An antibody Fv against the FluMu Ner protein

The binder covered a mostly helical face of Ner, a DNA-binding protein of the Mu-like prophage FluMu. This face offered a nonpolar patch between helices and an exposed hydrophobic loop, bordered by charged and polar side chains.

Target sequence: MSVLEKPKKTAEQDWHRADILAELKKNGWSLRSLAKEGQVSYNTLKTVLDKSYPKMERLVANAIGVPPEVIWAGRFAERNKRPTLQHKY

Starting Fv: VH: QVQLQQSGPRLVRPSQTLSLTCAISGDSVDKSFTWWSWIRQSPSRGLEWLGRTNARSGRPDDYAVSVKSRITVNPDTSRNQFTLQLNSVTPEDTALYYCARTEFTEDRSGTAFDYWGQGTLVTVSS VL: QSALTQPASVSGSPGQSITISCTGTSSDIGRHNLVSWYQQHPDKAPKVLLYEVSKRPSGVSSRFSGSKSGNTASLTISGLQAEDQADYHCSSWAGAYTFVFGGGTKLTVL

In silico complex, binder last:
């Protein structure tokens, strides 16, 4: 069957913040305990739920045991498009 | 420095349970952000990932759909090892079995099996 | 049979470049940049050559490079040497929590 159209899903999306927190809890982590393990503040780590933040994305993904692009497919797609905006100096 | 040393029987009869052990030196089975996998290899199917475990995780371990109903992977922190149990084996389960590690770090997404055991050829035959 | 498709064999002469393909679907290789490559010599365990499509672990020669386009990943070996004669396997993250492998490619150096 052709992958080119007909039925399926059109785009990958980021996991919902509630799903991220649930998965962390299932893996034995809270944001507070994970922040302590990663030697960052709770408030710093918490921003990953609202903002693109590659270092914090890795910490959360490490705790869940998946690559960060599995959790934040939308953020990674955005990062991967338009590197041509660089300006040479 | 990390070494994975496998042990277990090399001949198993159909319908029995295949059990293998992977002993770890130079690392800890309960190290944060580290997952321990079993992978098998046969001439007809090549490499096949079977499942993985993390000693800190409270959720069910991750298993390949093809074996999910028959497989268990268990960490053992007291002996610094992890085990494979594959129930109800058939000749189709004859393969060279490897244990392997993935590690999630600040720079890596844990998608590479960076250390492997030596391999254990298991024959399932009546 | 295997989730990812590789050619069964490839060959090349010392000094040449060769490329090994690994084709999957939009649910694995096409979804993310999470492809790895392994080298396996006879009677040895696989050894990781590349991860996340094109990244090399410390100690892996720069003669090994990787790329991806759509659902196909490629391993390129430049400056082919006799010791490169081995089996090569690709893998990809699949679904939320799983891995899939290709069927393997036997490289012969003539």
């Amino acid at each position: 069957m052709s992958v080119l159209e007909k039925p399926k899903k059109t785009a990958e999306q980021d996991w919902h913040r509630a799903d991220i927190l649930a998965e962390l809890k299932k893996n034995g982590w809270s944001l507070r305990s994970l922040a302590k393990e990663g030697q960052v503040s709770y408030n710093t780590l918490k921003t990953v739920l609202d903002k693109s933040y590659p270092k914090m994305e890795r910490l959360v993904a490490n705790a869940i045991g998946v690559p960060p692009e599995v959790i934040w497919a939308g953020r990674f797609a955005e990062r991967n498009k338009r590197p041509t905006l660089q300006h040479k100096y | 420095q990390v070494q994975l040393q496998q042990s277990g029987p090399r001949l198993v009869r159909p319908s029995q349970t295949l059990s293998l052990t992977c002993a770890i030196s130079g690392d800890s089975v309960d190290k944060s952000f580290t997952w321990w996998s079993w992978i098998r290899q046969s001439p007809s199917r090549g490499l096949e990932w079977l499942g993985r475990t993390n000693a800190r995780s409270g959720r069910p371990d991750d298993y390949a759909v093809s074996v999910k109903s028959r497989i268990t992977v268990n960490p053992d922190t007291s002996r610094n090892q992890f085990t494979l149990q594959l129930n109800s084996v058939t000749p189709e389960d004859t393969a060279l079995y490897y244990c392997a590690r993935t590690e999630f770090t600040e720079d890596r997404s844990g998608t590479a099996f960076d250390y492997w055991g030596q391999g254990t050829l298991v024959t399932v035959s009546s | 049979q295997s989730a990812l498709t590789q050619p069964a064999s490839v060959s090349g002469s010392p000094g040449q470049s060769i490329t090994i393909s690994c084709t999957g679907t939009s649910s694995d290789i096409g979804r993310h940049n999470l492809v790895s490559w392994y080298q396996q010599h006879p009677d040895k365990a696989p050894k990781v050559l590349l991860y996340e499509v094109s990244k090399r672990p410390s100690g892996v020669s720069s003669r090994f490079s990787g790329s991806k386009s759509g659902n196909t990943a490629s391993l390129t070996i430049s400056g082919l040497q006799a010791e490169d004669q081995a089996d090569y396997h690709c893998s990809s993250w699949a679904g939320a929590y799983t891995f899939v492998f290709g069927g393997g490619t036997k490289l012969t150096v003539l």

Numbering is sequential along each chain. Binder residues are labelled heavy or light, and all others belong to the target. The structures and the effects of the replacements all came from computation, with nothing measured at the bench.

In the starting model, heavy Phe33 lay on the patch formed by Trp29, Leu34, Glu37, Leu59, Asn62 and Ala63. Heavy Phe104 and light Trp93 met the loop from Gly65 to Pro67, while heavy CDR2 ran past Glu23, Lys26 and Asn27.

1. Heavy p.Phe33Val was predicted to diminish binding sharply. The phenyl ring had spanned the patch from Trp29 to Ala63, and valine may have been too short to stand in for it. The mutant could not be placed reliably, so its contacts were unknown.

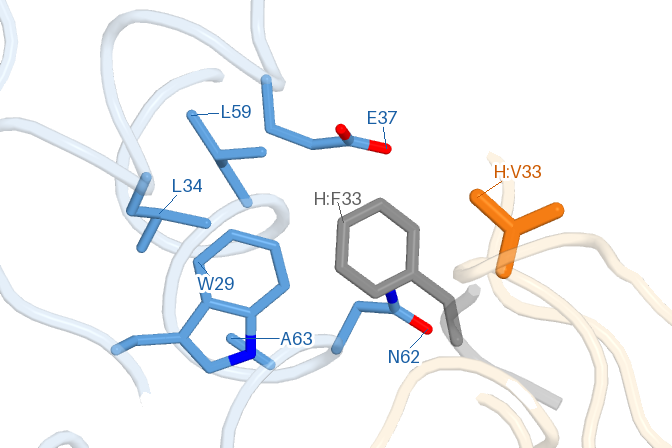
Heavy p.Phe33Val near target Trp29, Leu34 and Ala63, with the old side chain gray, the new one orange and target residues blue. Each close-up shows one of several predicted models, with close polar atoms joined by dashes; the description keeps to bonds found in a majority of the models.

2. Heavy p.Arg56Pro left predicted binding essentially unchanged. The arginine had rested against Trp29, whereas proline only grazed Asn27, and heavy Ser32 lost its hydrogen bond to Glu37. Those contacts seemed dispensable here, but the replacement offered no gain and was not kept.

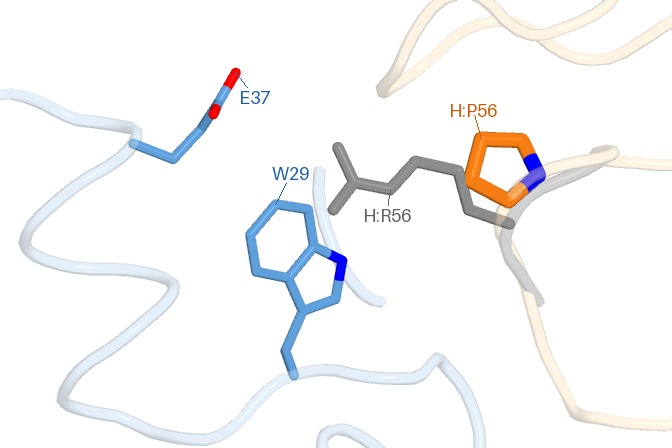
Heavy p.Arg56Pro with target Trp29 and Glu37.

3. Heavy p.Ser32Lys was predicted to boost binding. Where serine had hydrogen-bonded to Glu37, the longer, positive lysine lay against that glutamate and formed a salt bridge. The charge pairing probably outweighed the packing lost between heavy Phe33 and Leu59 and between heavy Arg56 and Trp29. This mutant became the best design so far.

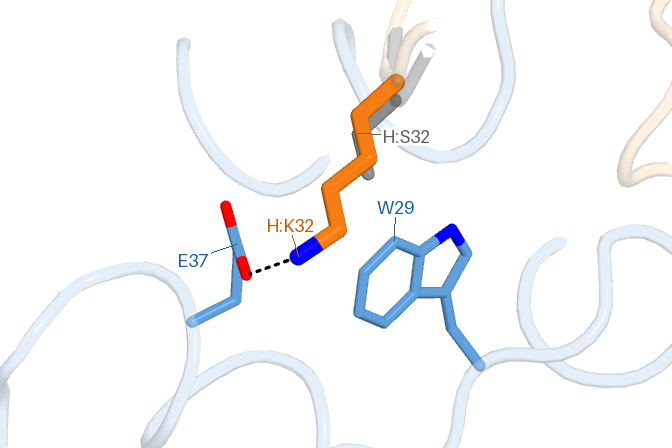
Heavy p.Ser32Lys with target Trp29 and Glu37.

4. Together, heavy p.Phe33Leu and light p.Trp93Phe greatly diminished predicted binding. Both shrank a hydrophobic side chain, one on the Trp29 patch and the other over Val66, Pro67 and Val70. No trustworthy arrangement of the complex emerged, and the two effects could not be separated.

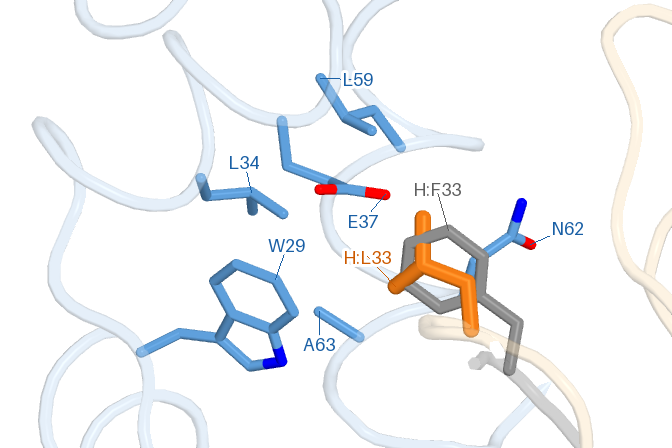
Heavy p.Phe33Leu with target Trp29, Leu34, Asn62 and Ala63.

5. Heavy p.Asp107Glu with light p.Tyr97Arg boosted predicted binding. Heavy residue 107 only brushed Arg58 in either form. Light Arg97 kept the tyrosine's contact with Val66, replaced its hydrogen bond to Glu23 with a salt bridge, and hydrogen-bonded to the Ile64 backbone. Elsewhere, heavy Phe33 regained Leu59, while backbone hydrogen bonds from heavy Gly58 and heavy Arg108 disappeared. The contacts changed most at the new arginine, but neither replacement was tested alone. Both were carried forward.

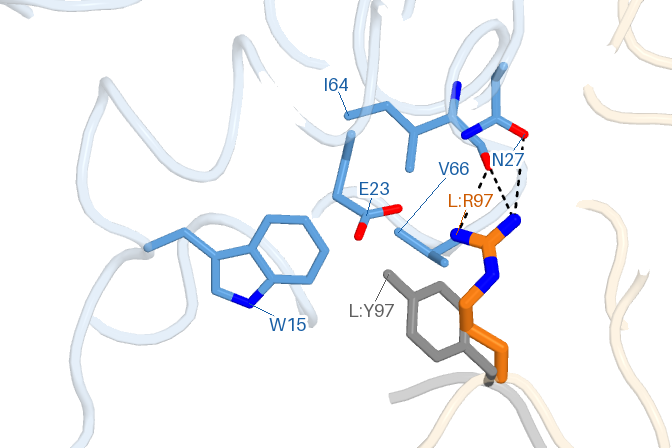
Light p.Tyr97Arg with target Glu23, Ile64 and Val66.

6. Combining heavy p.Phe33Ser with light p.Trp93Glu was predicted to diminish binding severely. The aromatic rings covering the Trp29 patch and the Pro67 loop gave way to a small hydroxyl-bearing side chain and an acid. Neither is suited to nonpolar surface, which may explain why the model found no dependable binding mode.

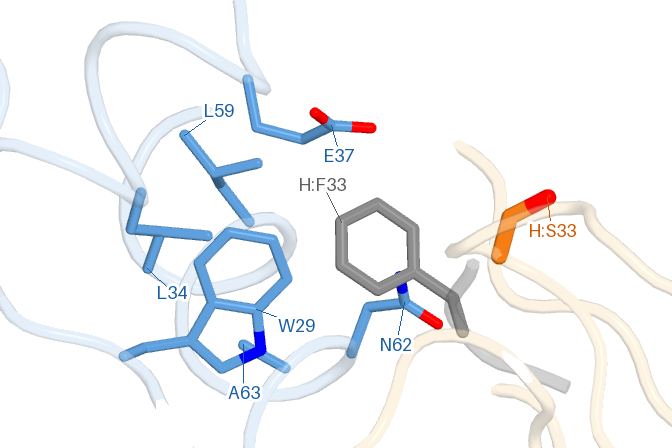
Heavy p.Phe33Ser with target Trp29, Leu34, Leu59 and Ala63.

7. Heavy p.Glu106Asp with light p.Trp93Phe made little difference to predicted binding, and neither was retained. Light Phe93 kept Pro67 but no longer reached Val66 or Val70, and neighbouring packing thinned. Heavy residue 106, previously at the fringe, gained a backbone hydrogen bond to Arg58, and heavy Gly58 recovered its bond to Lys26, perhaps in compensation. This tolerance of light Phe93 cast suspicion on heavy Leu33 in mutant 4, although the backgrounds differed.

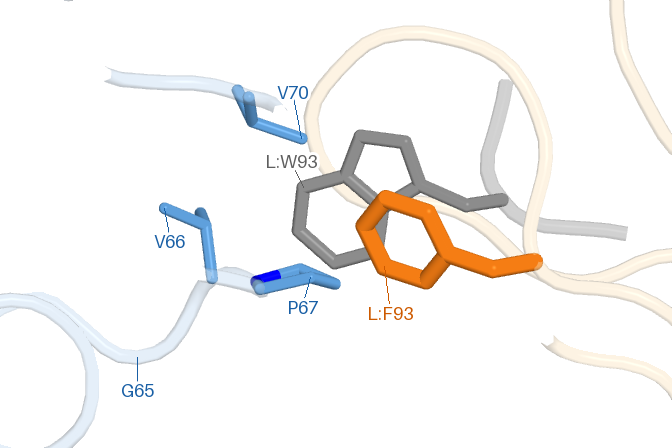
Light p.Trp93Phe with target Val66, Pro67 and Val70.

8. On its own, heavy p.Phe104Val strongly diminished predicted binding. The ring had stretched across Asn62, Gly65, Val66 and Pro67, but valine lay against Arg58 instead. The Fv shifted, and heavy Lys32 lost its salt bridge to Glu37. New hydrogen bonds to Asn62 did not make up the deficit, suggesting that the ring helped position the whole binder.

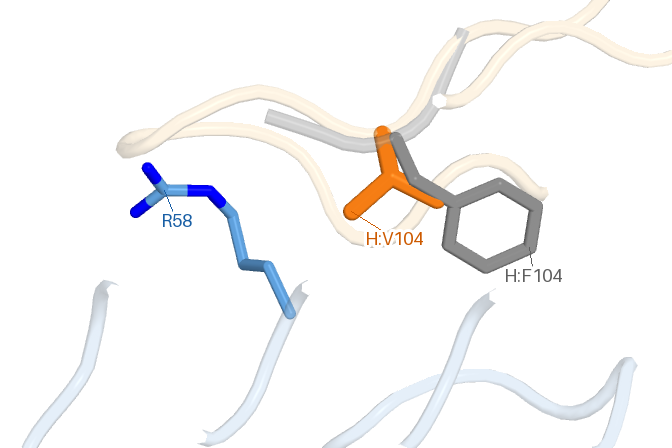
Heavy p.Phe104Val with target Arg58, the previous binder superimposed on the new pose.

9. The pair heavy p.Ser109Tyr and heavy p.Thr111Ala was predicted to diminish binding greatly. Both original residues had touched Pro67. Tyrosine preserved the hydrogen bond to Arg58 but packed against Arg58 and Pro68, while alanine made no lasting contact. Heavy Phe104 also came off Pro67, so uncovering that proline was a plausible cause, whichever replacement was responsible.

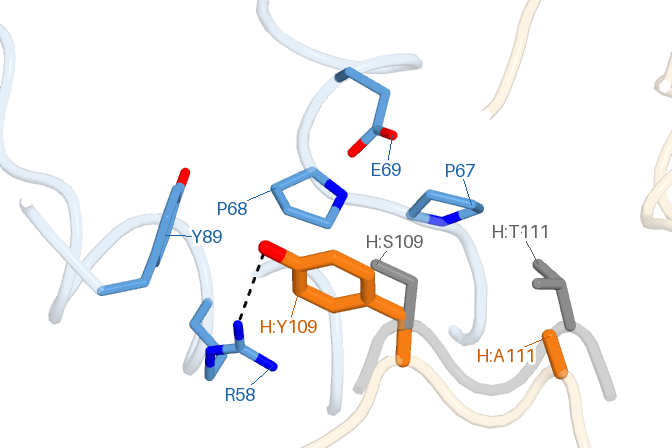
Heavy p.Ser109Tyr and heavy p.Thr111Ala with target Arg58, Pro67 and Pro68.

10. Heavy p.Phe104Leu diminished predicted binding. Leucine held on to Asn62 but exchanged the Gly65 to Pro67 stretch for Arg58 and Pro68. Again the Fv moved and heavy Lys32 parted from Glu37. The penalty was smaller than with valine, consistent with a larger aliphatic group partly substituting for the broad, flat ring.

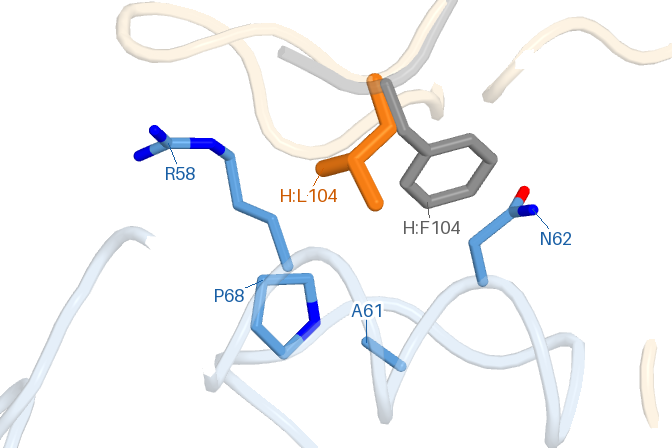
Heavy p.Phe104Leu with target Arg58, Asn62 and Pro68, the previous binder superimposed on the new pose.

11. Predicted binding was also diminished by heavy p.Thr105Tyr. The threonine's backbone had hydrogen-bonded to Asn62, whereas tyrosine merely skimmed Arg58 and Asn62. The salt bridge from light Arg97 to Glu23 vanished too, as did some packing on Leu59 and Val70. The bulky ring apparently disturbed the fit without finding a surface of its own.

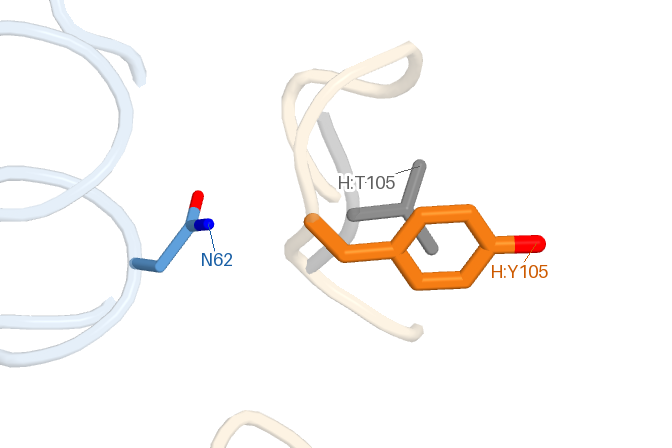
Heavy p.Thr105Tyr with target Asn62.

12. Heavy p.Arg59Glu with light p.Trp93Met was predicted to diminish binding. The arginine had lain along Lys26, which glutamate scarcely reached despite its complementary charge. Methionine retained Pro67 but gave up Val66 and Val70. Packing was lost at both sites, and either could have accounted for the result.

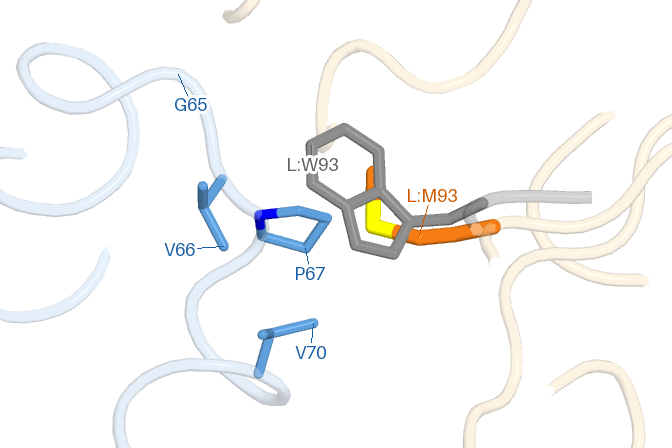
Light p.Trp93Met with target Val66, Pro67 and Val70.

13. Pairing heavy p.Lys32Arg with light p.Trp93Tyr diminished predicted binding. Arginine reproduced the lysine's packing and salt bridge with Glu37. Tyrosine covered Pro67 and Val70 but missed Val66, and light Arg97 lost its salt bridge to Glu23. The visible losses thus fell on the light chain, although neither replacement was isolated.

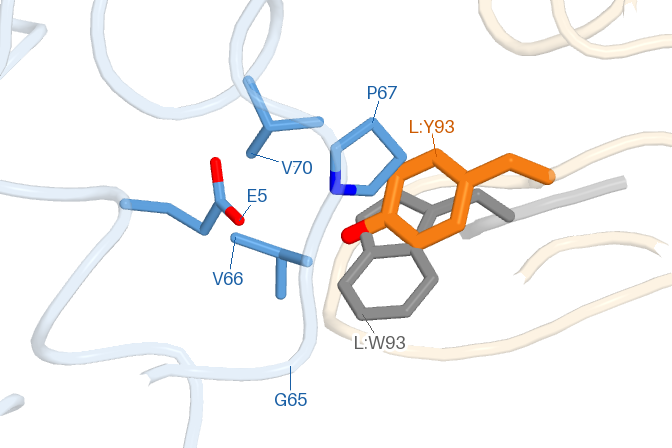
Light p.Trp93Tyr with target Val66, Pro67 and Val70.

14. Heavy p.Phe33Ile was predicted to boost binding. Isoleucine kept Trp29, Asn62 and Ala63, traded Leu34 and Leu59 for Glu37, and hydrogen-bonded through its backbone to Asn62. Heavy Trp35 gained a hydrogen bond to the Asn62 backbone, heavy Arg52 settled against Gly65, and heavy Arg56 took over the Glu37 salt bridge from heavy Lys32. Being longer than valine and branched differently from leucine, isoleucine may have covered the patch while letting its neighbours approach, though those residues were tried in other backgrounds. This became the best design so far.

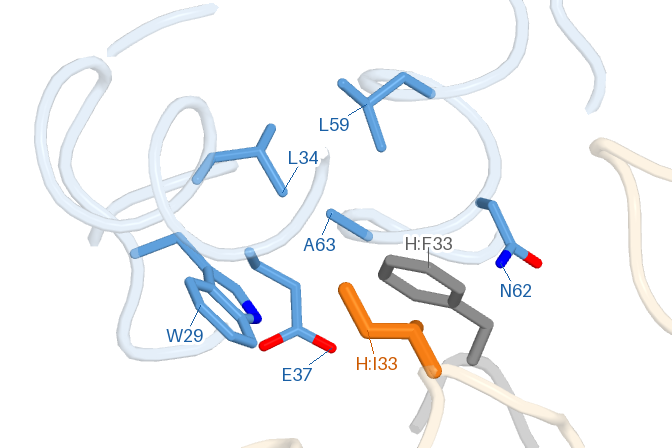
Heavy p.Phe33Ile with target Trp29, Glu37, Asn62 and Ala63.

15. Heavy p.Ser57Asp with light p.Arg31Ile sharply diminished predicted binding. The serine's hydrogen bond to Asn27 disappeared, and aspartate found no stable partner. Light Arg31 had formed a salt bridge with Glu12, whereas isoleucine leaned on Ala11. Heavy Ile33 also lost much of its hold on the patch. Removing these polar contacts may have loosened the interface more than new bonds from heavy Lys32 and heavy Ser109 could repair.

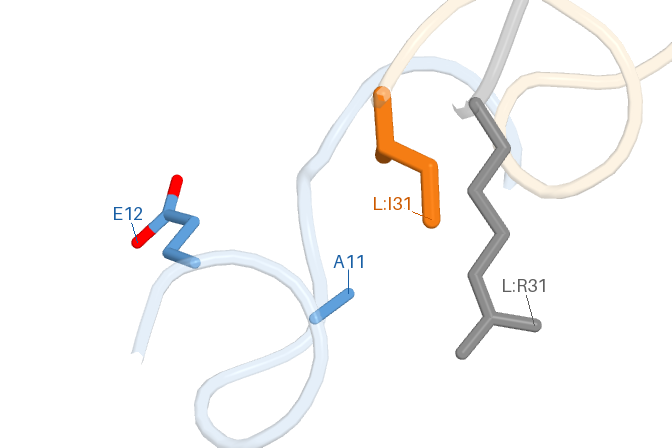
Light p.Arg31Ile with target Ala11 and Glu12.

16. Light p.His32Phe and light p.Trp93Ser were together predicted to diminish binding greatly. Phenylalanine extended the histidine's contact with Val70 to Glu69 and Ala73. Serine, however, abandoned Val66 and Val70 and hardly met Pro67, while heavy Phe104 lost the Gly65 to Pro67 stretch. Gains at the rim apparently could not offset exposing the central loop.

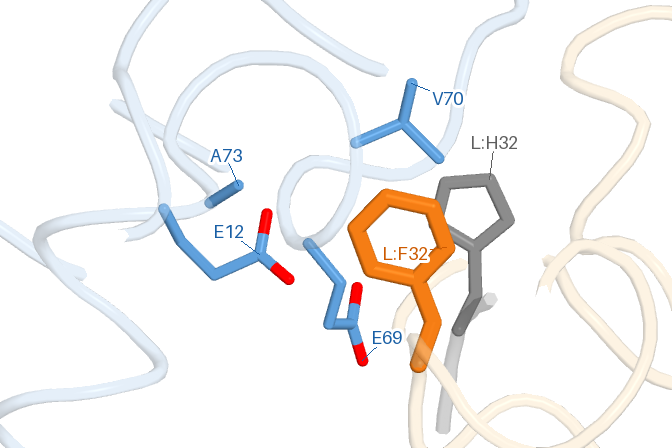
Light p.His32Phe with target Glu69, Val70 and Ala73.

17. Heavy p.Ser57Gly diminished predicted binding by a wide margin. Without the hydroxyl, the hydrogen bond to Asn27 was gone, and contacts with Gly65 and Asn62 were lost elsewhere, although heavy CDR3 gained bonds to Arg58 and Glu69. This single replacement showed that the serine mattered in the model, probably through its hydrogen bond and perhaps because glycine made the loop more flexible.

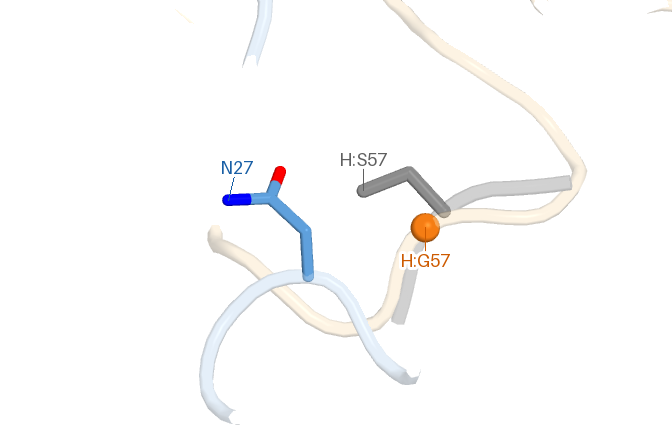
Heavy p.Ser57Gly with target Asn27.

The best design overall was mutant 14, carrying heavy p.Ser32Lys, heavy p.Phe33Ile, heavy p.Asp107Glu and light p.Tyr97Arg. Together these were predicted to boost binding greatly over the start, and the interface was modelled with confidence.

Final Fv: VH: QVQLQQSGPRLVRPSQTLSLTCAISGDSVDKKITWWSWIRQSPSRGLEWLGRTNARSGRPDDYAVSVKSRITVNPDTSRNQFTLQLNSVTPEDTALYYCARTEFTEERSGTAFDYWGQGTLVTVSS VL: QSALTQPASVSGSPGQSITISCTGTSSDIGRHNLVSWYQQHPDKAPKVLLYEVSKRPSGVSSRFSGSKSGNTASLTISGLQAEDQADYHCSSWAGARTFVFGGGTKLTVL

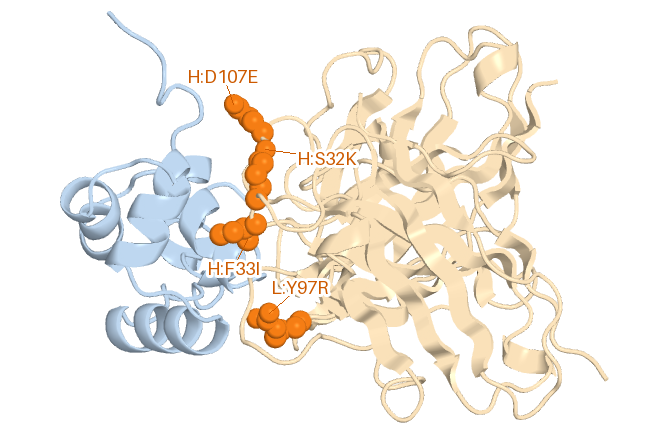
The final complex, with the target pale blue, the binder pale orange and the side chains that differ from the start as orange spheres.

The predictions favored broad aromatic cover over the target's Gly65 to Pro67 loop and Val70, supplied by phenylalanine at heavy 104 and tryptophan at light 93, with heavy Thr111 beside Pro67. Phenylalanine at light 93 was tolerated in one pairing. On the Trp29 patch they favored a hydrophobic side chain of a particular shape at heavy 33, with isoleucine ahead of phenylalanine and valine far behind.

Around that core, they favored serine at heavy 57 facing Asn27, and positive side chains near the acidic rim: lysine at heavy 32 and, as part of a pair, arginine at light 97. The partners could change, since in the final model heavy Arg56 and heavy Arg59 held the salt bridges to Glu37 and Glu23. The predictions argued against shrinking heavy 104, putting tyrosine at heavy 105, replacing heavy Ser57, and combinations that uncovered Pro67 or set small polar or acidic residues on the hydrophobic surfaces.